Designing an antibody against a Nitrospirota thioredoxin family protein

An arginine projects from a helix of this target, a thioredoxin family protein from a Nitrospirota bacterium, with a methionine and a phenylalanine on either side. The binder is an antibody Fv, with a heavy and a light chain. All structures and binding effects here come from computation rather than measurement.

Target sequence: MAEEIVWGKSLRSALEQARTGNKLVLVAFLSRECEACIKMNKCTLITESVREYIKKYFVPVKYESGKDSDQFMRFGVTEKPAVIVFDSAGNEILRKIGYFEPGIFIEKLEKARKKAAHKAVRQ

Starting antibody: VH: QVQLVQSGAEVKKPGSSVKVSCKASGDTKFVPIISWVRQAPGQGLEWMGGIFRSDGETNYAPKFQDTVTITADKSTNTVYMEMRSLRSEDTAVYYCASFPFYGYSADLNAPWGQGTLVTVSS VL: QSALTQPASVSGSPGQSITISCTGTSSDVALFSYISWYQQHPGKAPKLMIFDVSKRPSGVSNRFSGSKSGNTASLTISGLQVEDEADYYCSSGNIVRILQVFGGGTKLTVL

Backbone model:
Amino acid sequence: MAEEIVWGKSLRSALEQARTGNKLVLVAFLSRECEACIKMNKCTLITESVREYIKKYFVPVKYESGKDSDQFMRFGVTEKPAVIVFDSAGNEILRKIGYFEPGIFIEKLEKARKKAAHKAVRQ
Amino acid sequence: QVQLVQSGAEVKKPGSSVKVSCKASGDTKFVPIISWVRQAPGQGLEWMGGIFRSDGETNYAPKFQDTVTITADKSTNTVYMEMRSLRSEDTAVYYCASFPFYGYSADLNAPWGQGTLVTVSS
Amino acid sequence: QSALTQPASVSGSPGQSITISCTGTSSDVALFSYISWYQQHPGKAPKLMIFDVSKRPSGVSNRFSGSKSGNTASLTISGLQVEDEADYYCSSGNIVRILQVFGGGTKLTVL
């Protein structure tokens, strides 16, 4: 509960927080009903290592299937679970579909951070 | 599948305001974002701003930030663009249009409204 | 805000292929990641011809194709026809920020 990821509701606010905090934006597309989404929540997103990694480097936003269907449409998300990483300017850095174990998920997020850092140095 | 129909032409005096409507009909889930784009006589297309219809989130081109307000009424599937402090150089055709998005597919239309001529003259 | 630069005019004869360029002037890659092309005949609203760099809506001829390399997007019209004579606009969008810009437009003349 107090240890869970604190998901933002506003992508606009998340981008501003990411800019001021020098972070990336992590957008998760989930469902309460999809088996892989339940597994992502219960086996990966709940873990301390994932929660602390996200808290340190990302501003998290969650969209839920059904409730946020026009956000799924906006971002072209047809399969769940999905995550998209943006930099603070709104550039898409990484997009991944499906369930990932905690260590693998952190590895993918770290690749996104390295890609974003490399892009910022070249600009 | 989706149509955008705009309110009729307007003649305005300098210093006044105009509010143009854009009603979406059909399968409106396929137009989550509406842009407003203007075109002065003989000129190119100029993006003014856009709105995410479901929650009213907006953004504006810097030139229009202080004079334009875009709003949405989801219950009527209508988006509005209000422009204040009109000047003669604001004479243009004003379009609402579907902003292309990632969920857009080859089978979907990307509608533009028919355009609304706003004439600003003394 | 970055500007998109297009040539003011291009021309071609029926049956030829022509290419219209659209070059971003900013290092802001986000603004140059979702490219669209619009055709506008006189007195009419613009029509979407290409979205997401290279995708065609239903009903748009396969003579129209789009591509991107670096900061330059291209619209290519093969087998040029008289009805292709129109103004063409490139547009770049950022869906996350609800931000769009248009190029200055290119008048295509078919001789």

Numbering is sequential along each chain, and antibody residues are marked heavy or light. Each design is compared with the parent, the best design so far, and substitutions carry forward only when they improve on it.

How does heavy F30G compare with the parent in binding the target? It is predicted to bind more weakly. In CDR-H1, the phenylalanine rests against target M73, which glycine only grazes. Losing this hydrophobic contact probably explains the drop.

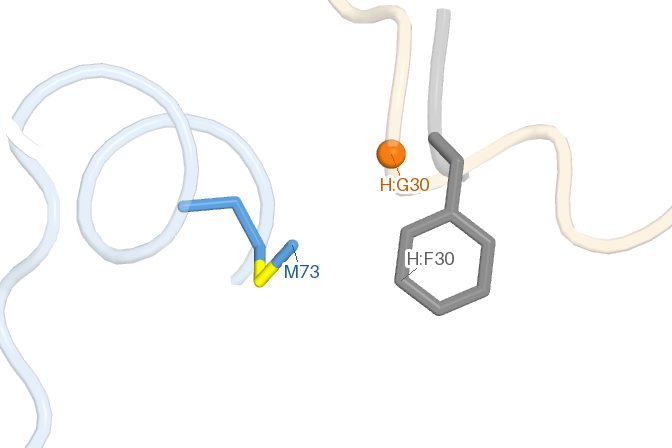
Heavy F30G beside target M73, with the old side chain gray, the new one orange and target residues blue. The close-ups each come from a single predicted structure, whose polar contacts are dashed; only those that persist from model to model count as bonds in the text.

Does heavy F101L disrupt association with the target? No, predicted association is essentially unaffected. This CDR-H3 phenylalanine lies against target M73 and R74, and leucine keeps only M73. Heavy P32 also gains contact with M73, and the aromatic ring appears dispensable.

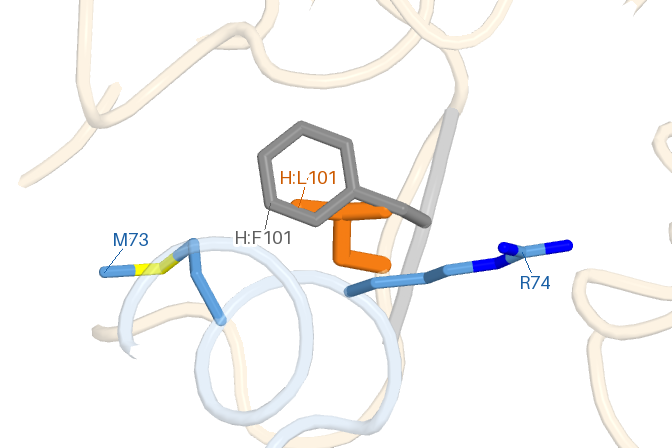
Heavy F101L with target M73 and R74.

Does heavy F52W/light V96L make the antibody a less effective binder? Yes, far less effective in the prediction, and no reliable complex emerges. Heavy F52, in CDR-H2, covers target D70, Q71 and R74. Light V96, in CDR-L3, nestles among target L11, L15, F75, F86 and G90. Both replacements are larger, so crowding is plausible, but neither can be blamed individually.

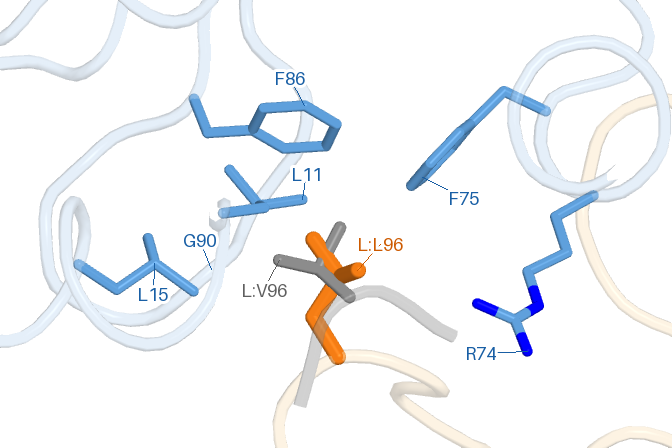
Light V96L among target L11, L15, R74, F75, F86 and G90.

How does heavy D55E affect binding? Predicted binding is tighter, and this design becomes the parent. The CDR-H2 aspartate hardly reaches target Q71, whereas glutamate, one carbon longer, hydrogen-bonds to it. That bond seems to outweigh approaching the like charge of target D68.

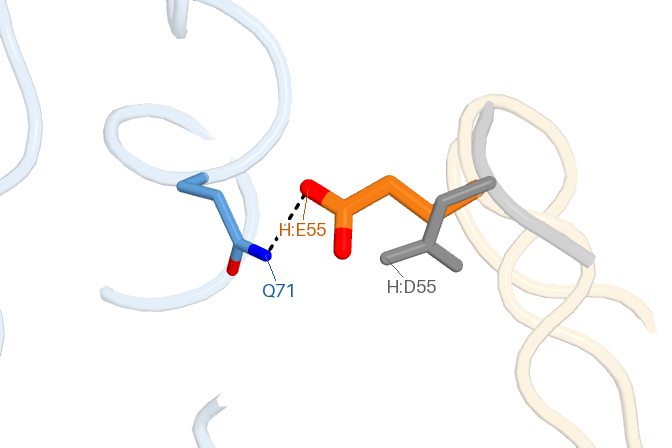
Heavy D55E with target Q71.

Does heavy K29G disrupt association? No, the modelled association is about the same. Lysine and glycine alike only brush target M73 from CDR-H1, so there is apparently little to lose.

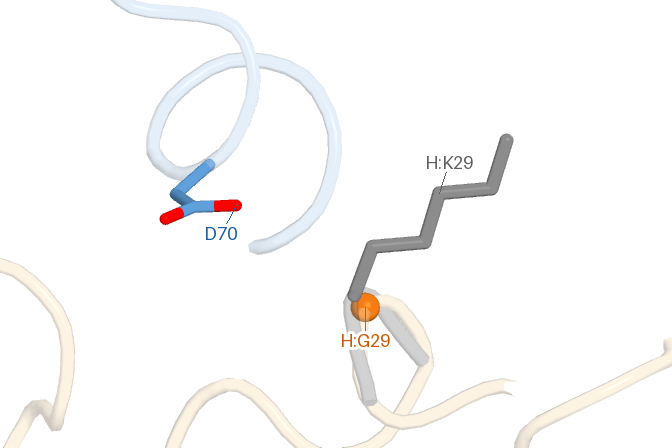
Heavy K29G, shown with target D70.

Does heavy F52D leave the antibody less effective? Yes, it is predicted to be far less effective, and the model cannot place it with confidence. Aspartate removes the ring spanning target D70, Q71 and R74 and would bring negative charge near D70. Either effect could outweigh any attraction to R74.

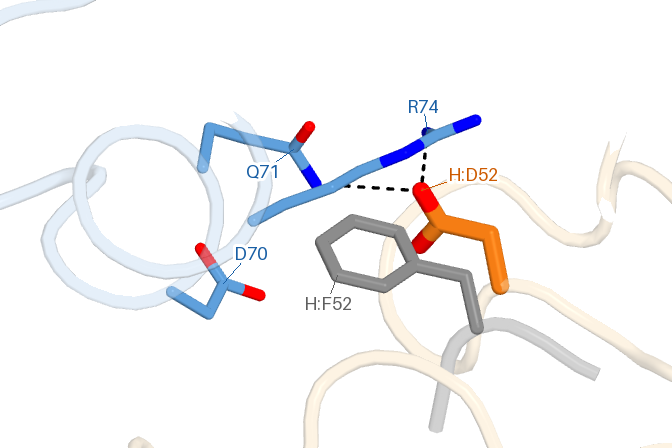
Heavy F52D with target D70, Q71 and R74.

How does heavy Y102R/light V96T compare with the parent? It is predicted to bind more tightly, and both substitutions carry forward. In CDR-H3, the tyrosine contacts target F75 and makes a backbone hydrogen bond with R74. Arginine trades these for a salt bridge to target E92, despite the like charge of target R95 nearby. Threonine, shaped much like valine, loses target L15 but keeps the other contacts and adds a hydrogen bond to the target G90 backbone. This design cannot apportion the credit.

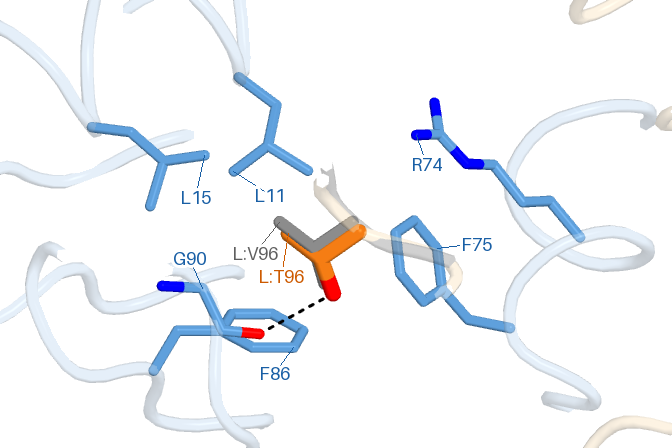
Light V96T among target L11, L15, R74, F75, F86 and G90.

Does heavy S54D/light R97G disrupt association? Yes, severely in the prediction, which yields no dependable arrangement. Heavy S54, in CDR-H2, hydrogen-bonds to target D70, which would tend to repel an aspartate. Light R97 leans on target A89 and G90, and glycine strips its side chain and may loosen CDR-L3. Either could be responsible.

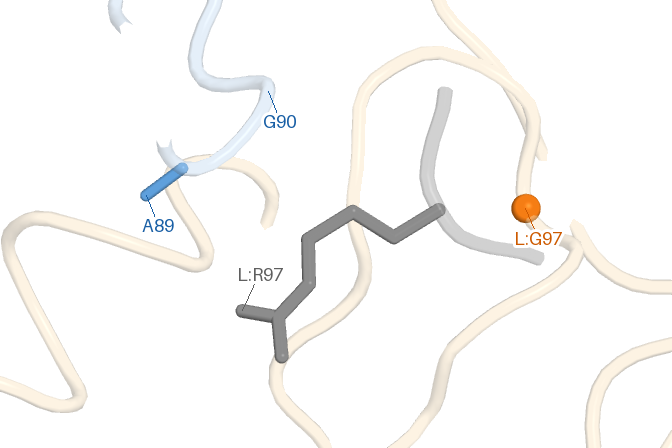
Light R97G with target A89 and G90, the variant overlaid on the earlier design's pose.

Does heavy F101G make the antibody less effective? No, it is predicted to be about equally effective, so the parent stays. The phenylalanine now contacts target R74, while glycine makes no lasting contact. As with leucine, removing the ring seems to cost little.

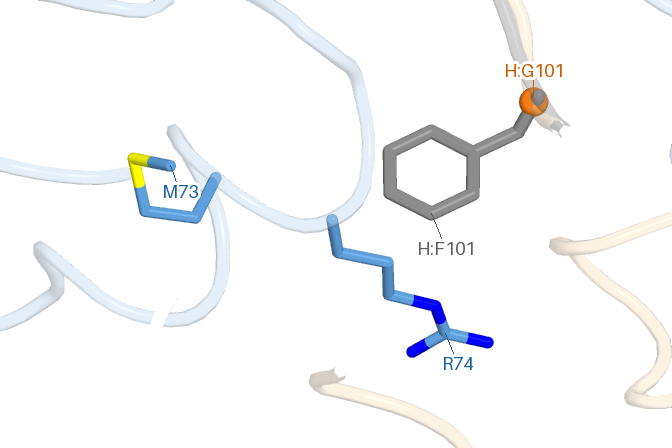
Heavy F101G with target M73 and R74.

How does heavy E57S change binding? Predicted binding is far weaker. This CDR-H2 glutamate forms salt bridges with target R12 and R74, whereas the short, neutral serine scarcely reaches R12. Pairing a negative charge with these arginines appears central to the interface.

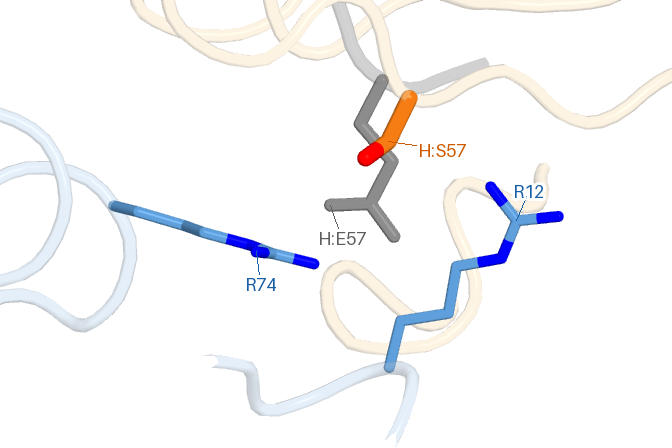
Heavy E57S with target R12 and R74.

Does light A30P/T96E disrupt association? Yes, the computed association is badly disrupted. Proline in CDR-L1 makes fuller contact with target N91 than alanine does. Glutamate stays against target L11, F75 and F86 but loses G90 and its hydrogen bond, while heavy Y104 loses target M73 and G76. A charge in this hydrophobic pocket is a likely cost, though the proline may contribute.

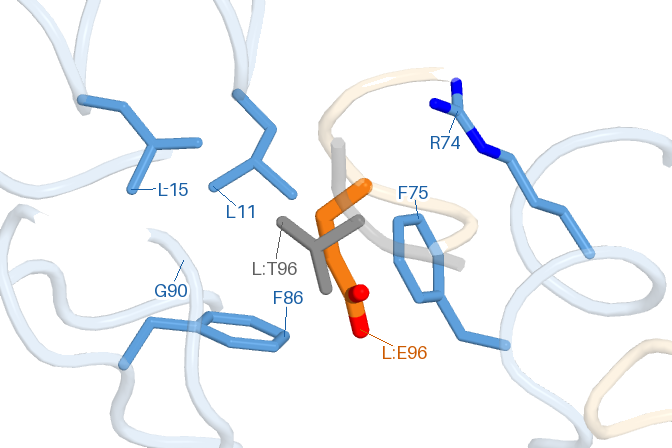
Light T96E among target L11, L15, R74, F75, F86 and G90.

Does heavy K29I/F52W leave the antibody less effective? Yes, far less by prediction, with no trustworthy complex. Heavy K29 only skims target M73 and tolerates glycine, so suspicion falls on the bulkier ring over target D70, Q71 and R74. An effect of the isoleucine is not excluded.

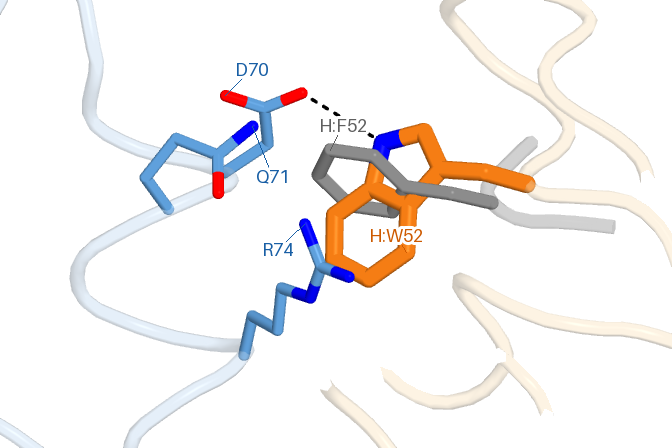
Heavy F52W with target D70, Q71 and R74.

How does heavy F101G/light R97I compare with the parent? It is predicted to bind more tightly and becomes the new parent. Glycine again gives up target R74, and heavy P32 gains M73. Isoleucine replaces arginine's contact with target A89 and G90 with glancing touches on those residues, L15 and R74. Since heavy F101G alone is neutral, light R97I probably supplies the gain, alone or through the combination. The contacts do not explain it, though shedding positive charge near target R74 might help.

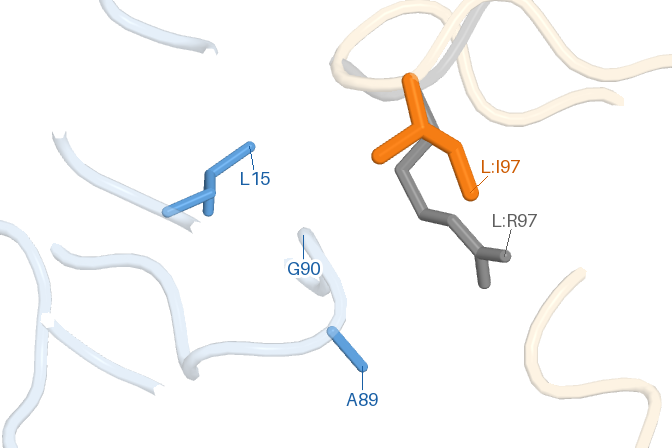
Light R97I with target L15, A89 and G90.

Does heavy F30L/F52W disrupt association? Yes, predicted association is greatly weakened. Leucine loses the phenylalanine's hold on target M73. Tryptophan still covers target D70, Q71 and R74, but heavy E55 loses its hydrogen bond to Q71 and approaches the negative D70. The larger ring may displace its neighbours, though both substitutions could contribute.

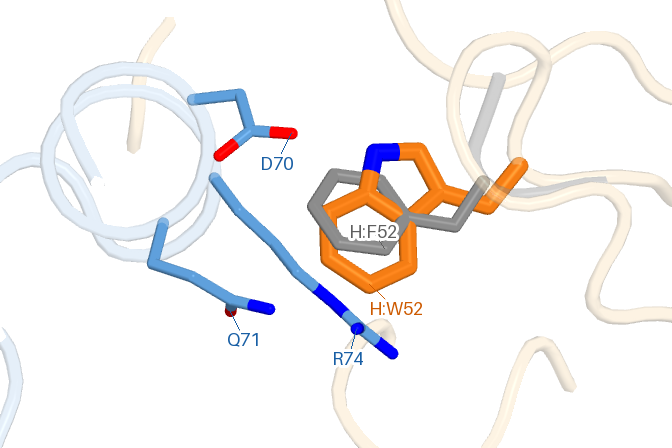
Heavy F52W against target D70, Q71 and R74.

Does heavy A106G/light I98L make the antibody less effective? No, it is expected to be about equally effective, and the parent stays. Neither residue at heavy 106, in CDR-H3, holds a steady contact, and both at light 98, in CDR-L3, just graze target R74. Elsewhere, heavy R102 gains contacts with target R74 and F75 while light T96 loses its hydrogen bond to G90, shifts that may offset each other.

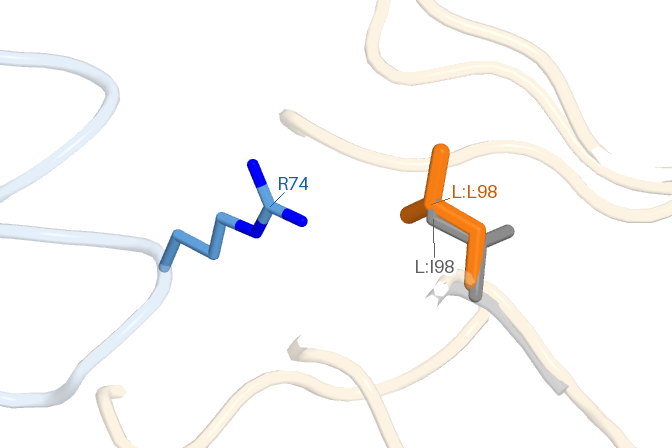
Light I98L with target R74.

How does heavy P32D/light I95R affect binding? Predicted binding is far weaker. The CDR-H1 proline sits against target M73 and R74, which aspartate hardly contacts. In CDR-L3, arginine keeps hydrogen bonding to target R74 but loses isoleucine's nonpolar contact with R74 and F75. Heavy I33 also loses R74, and light T96 its bond to G90. The two charges may together undo the nonpolar cradle around R74.

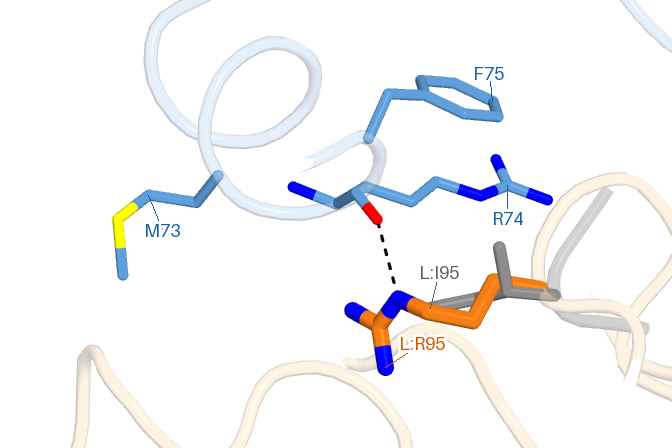
Light I95R with target M73, R74 and F75.

Does light T96V disrupt association? Yes, the predicted disruption is large. Valine regains target L15 but cannot hydrogen-bond to the G90 backbone through its side chain. With size nearly unchanged, this reversal suggests that the hydroxyl matters in this parent. That bond may not be the whole reason, since it also disappears in the neutral heavy A106G/light I98L design.

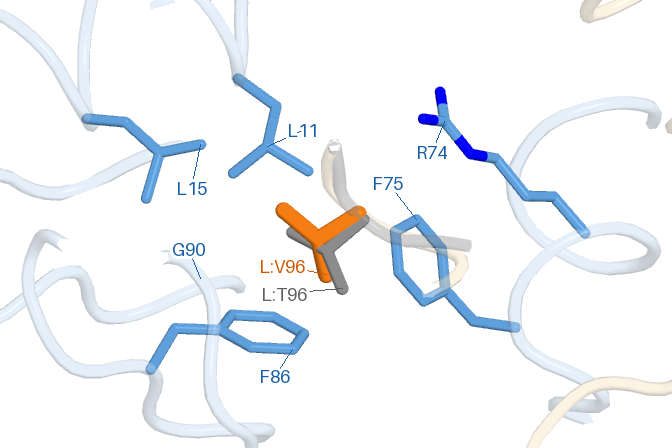
Light T96V among target L11, L15, R74, F75, F86 and G90.

The best design overall carries heavy D55E/F101G/Y102R and light V96T/R97I. It is predicted to bind far better than the starting antibody, with a confidently modelled interface.

Final antibody: VH: QVQLVQSGAEVKKPGSSVKVSCKASGDTKFVPIISWVRQAPGQGLEWMGGIFRSEGETNYAPKFQDTVTITADKSTNTVYMEMRSLRSEDTAVYYCASFPGRGYSADLNAPWGQGTLVTVSS VL: QSALTQPASVSGSPGQSITISCTGTSSDVALFSYISWYQQHPGKAPKLMIFDVSKRPSGVSNRFSGSKSGNTASLTISGLQVEDEADYYCSSGNITIILQVFGGGTKLTVL

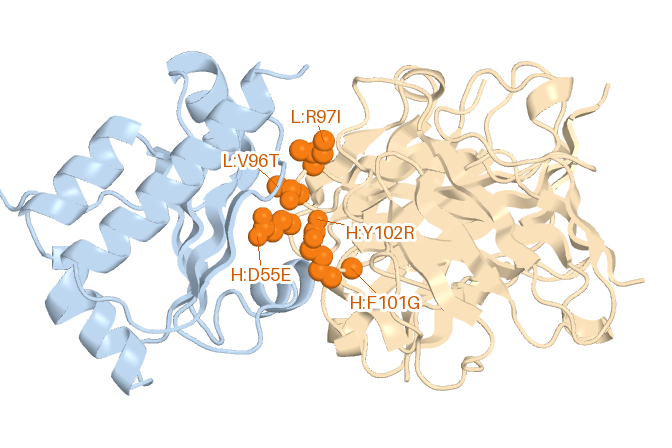
The final complex, with the target pale blue, the antibody pale orange and side chains that differ from the start as orange spheres.

The predictions favor surrounding target R74 with complementary chemistry: glutamate at heavy 57 to pair with it and R12, phenylalanine at heavy 52, and nonpolar contacts from heavy P32, heavy I33 and light I95. They favor phenylalanine at heavy 30 against target M73, and glutamate at heavy 55 to reach Q71. The pocket formed by target L11, F75 and F86 prefers threonine at light 96, which is compact and can bond to the G90 backbone. Heavy S54 facing target D70, heavy R102 facing E92 and isoleucine at light 97 belong to the favored design, though none is tested alone. Heavy 29 and 101 tolerate glycine.

The predictions argue against aspartate at heavy 52, removing the charge at heavy 57 and returning to valine at light 96. On the weaker evidence of paired substitutions, they also discourage tryptophan at heavy 52, leucine or glutamate at light 96, an acid at heavy 54, and charges at heavy 32 and light 95.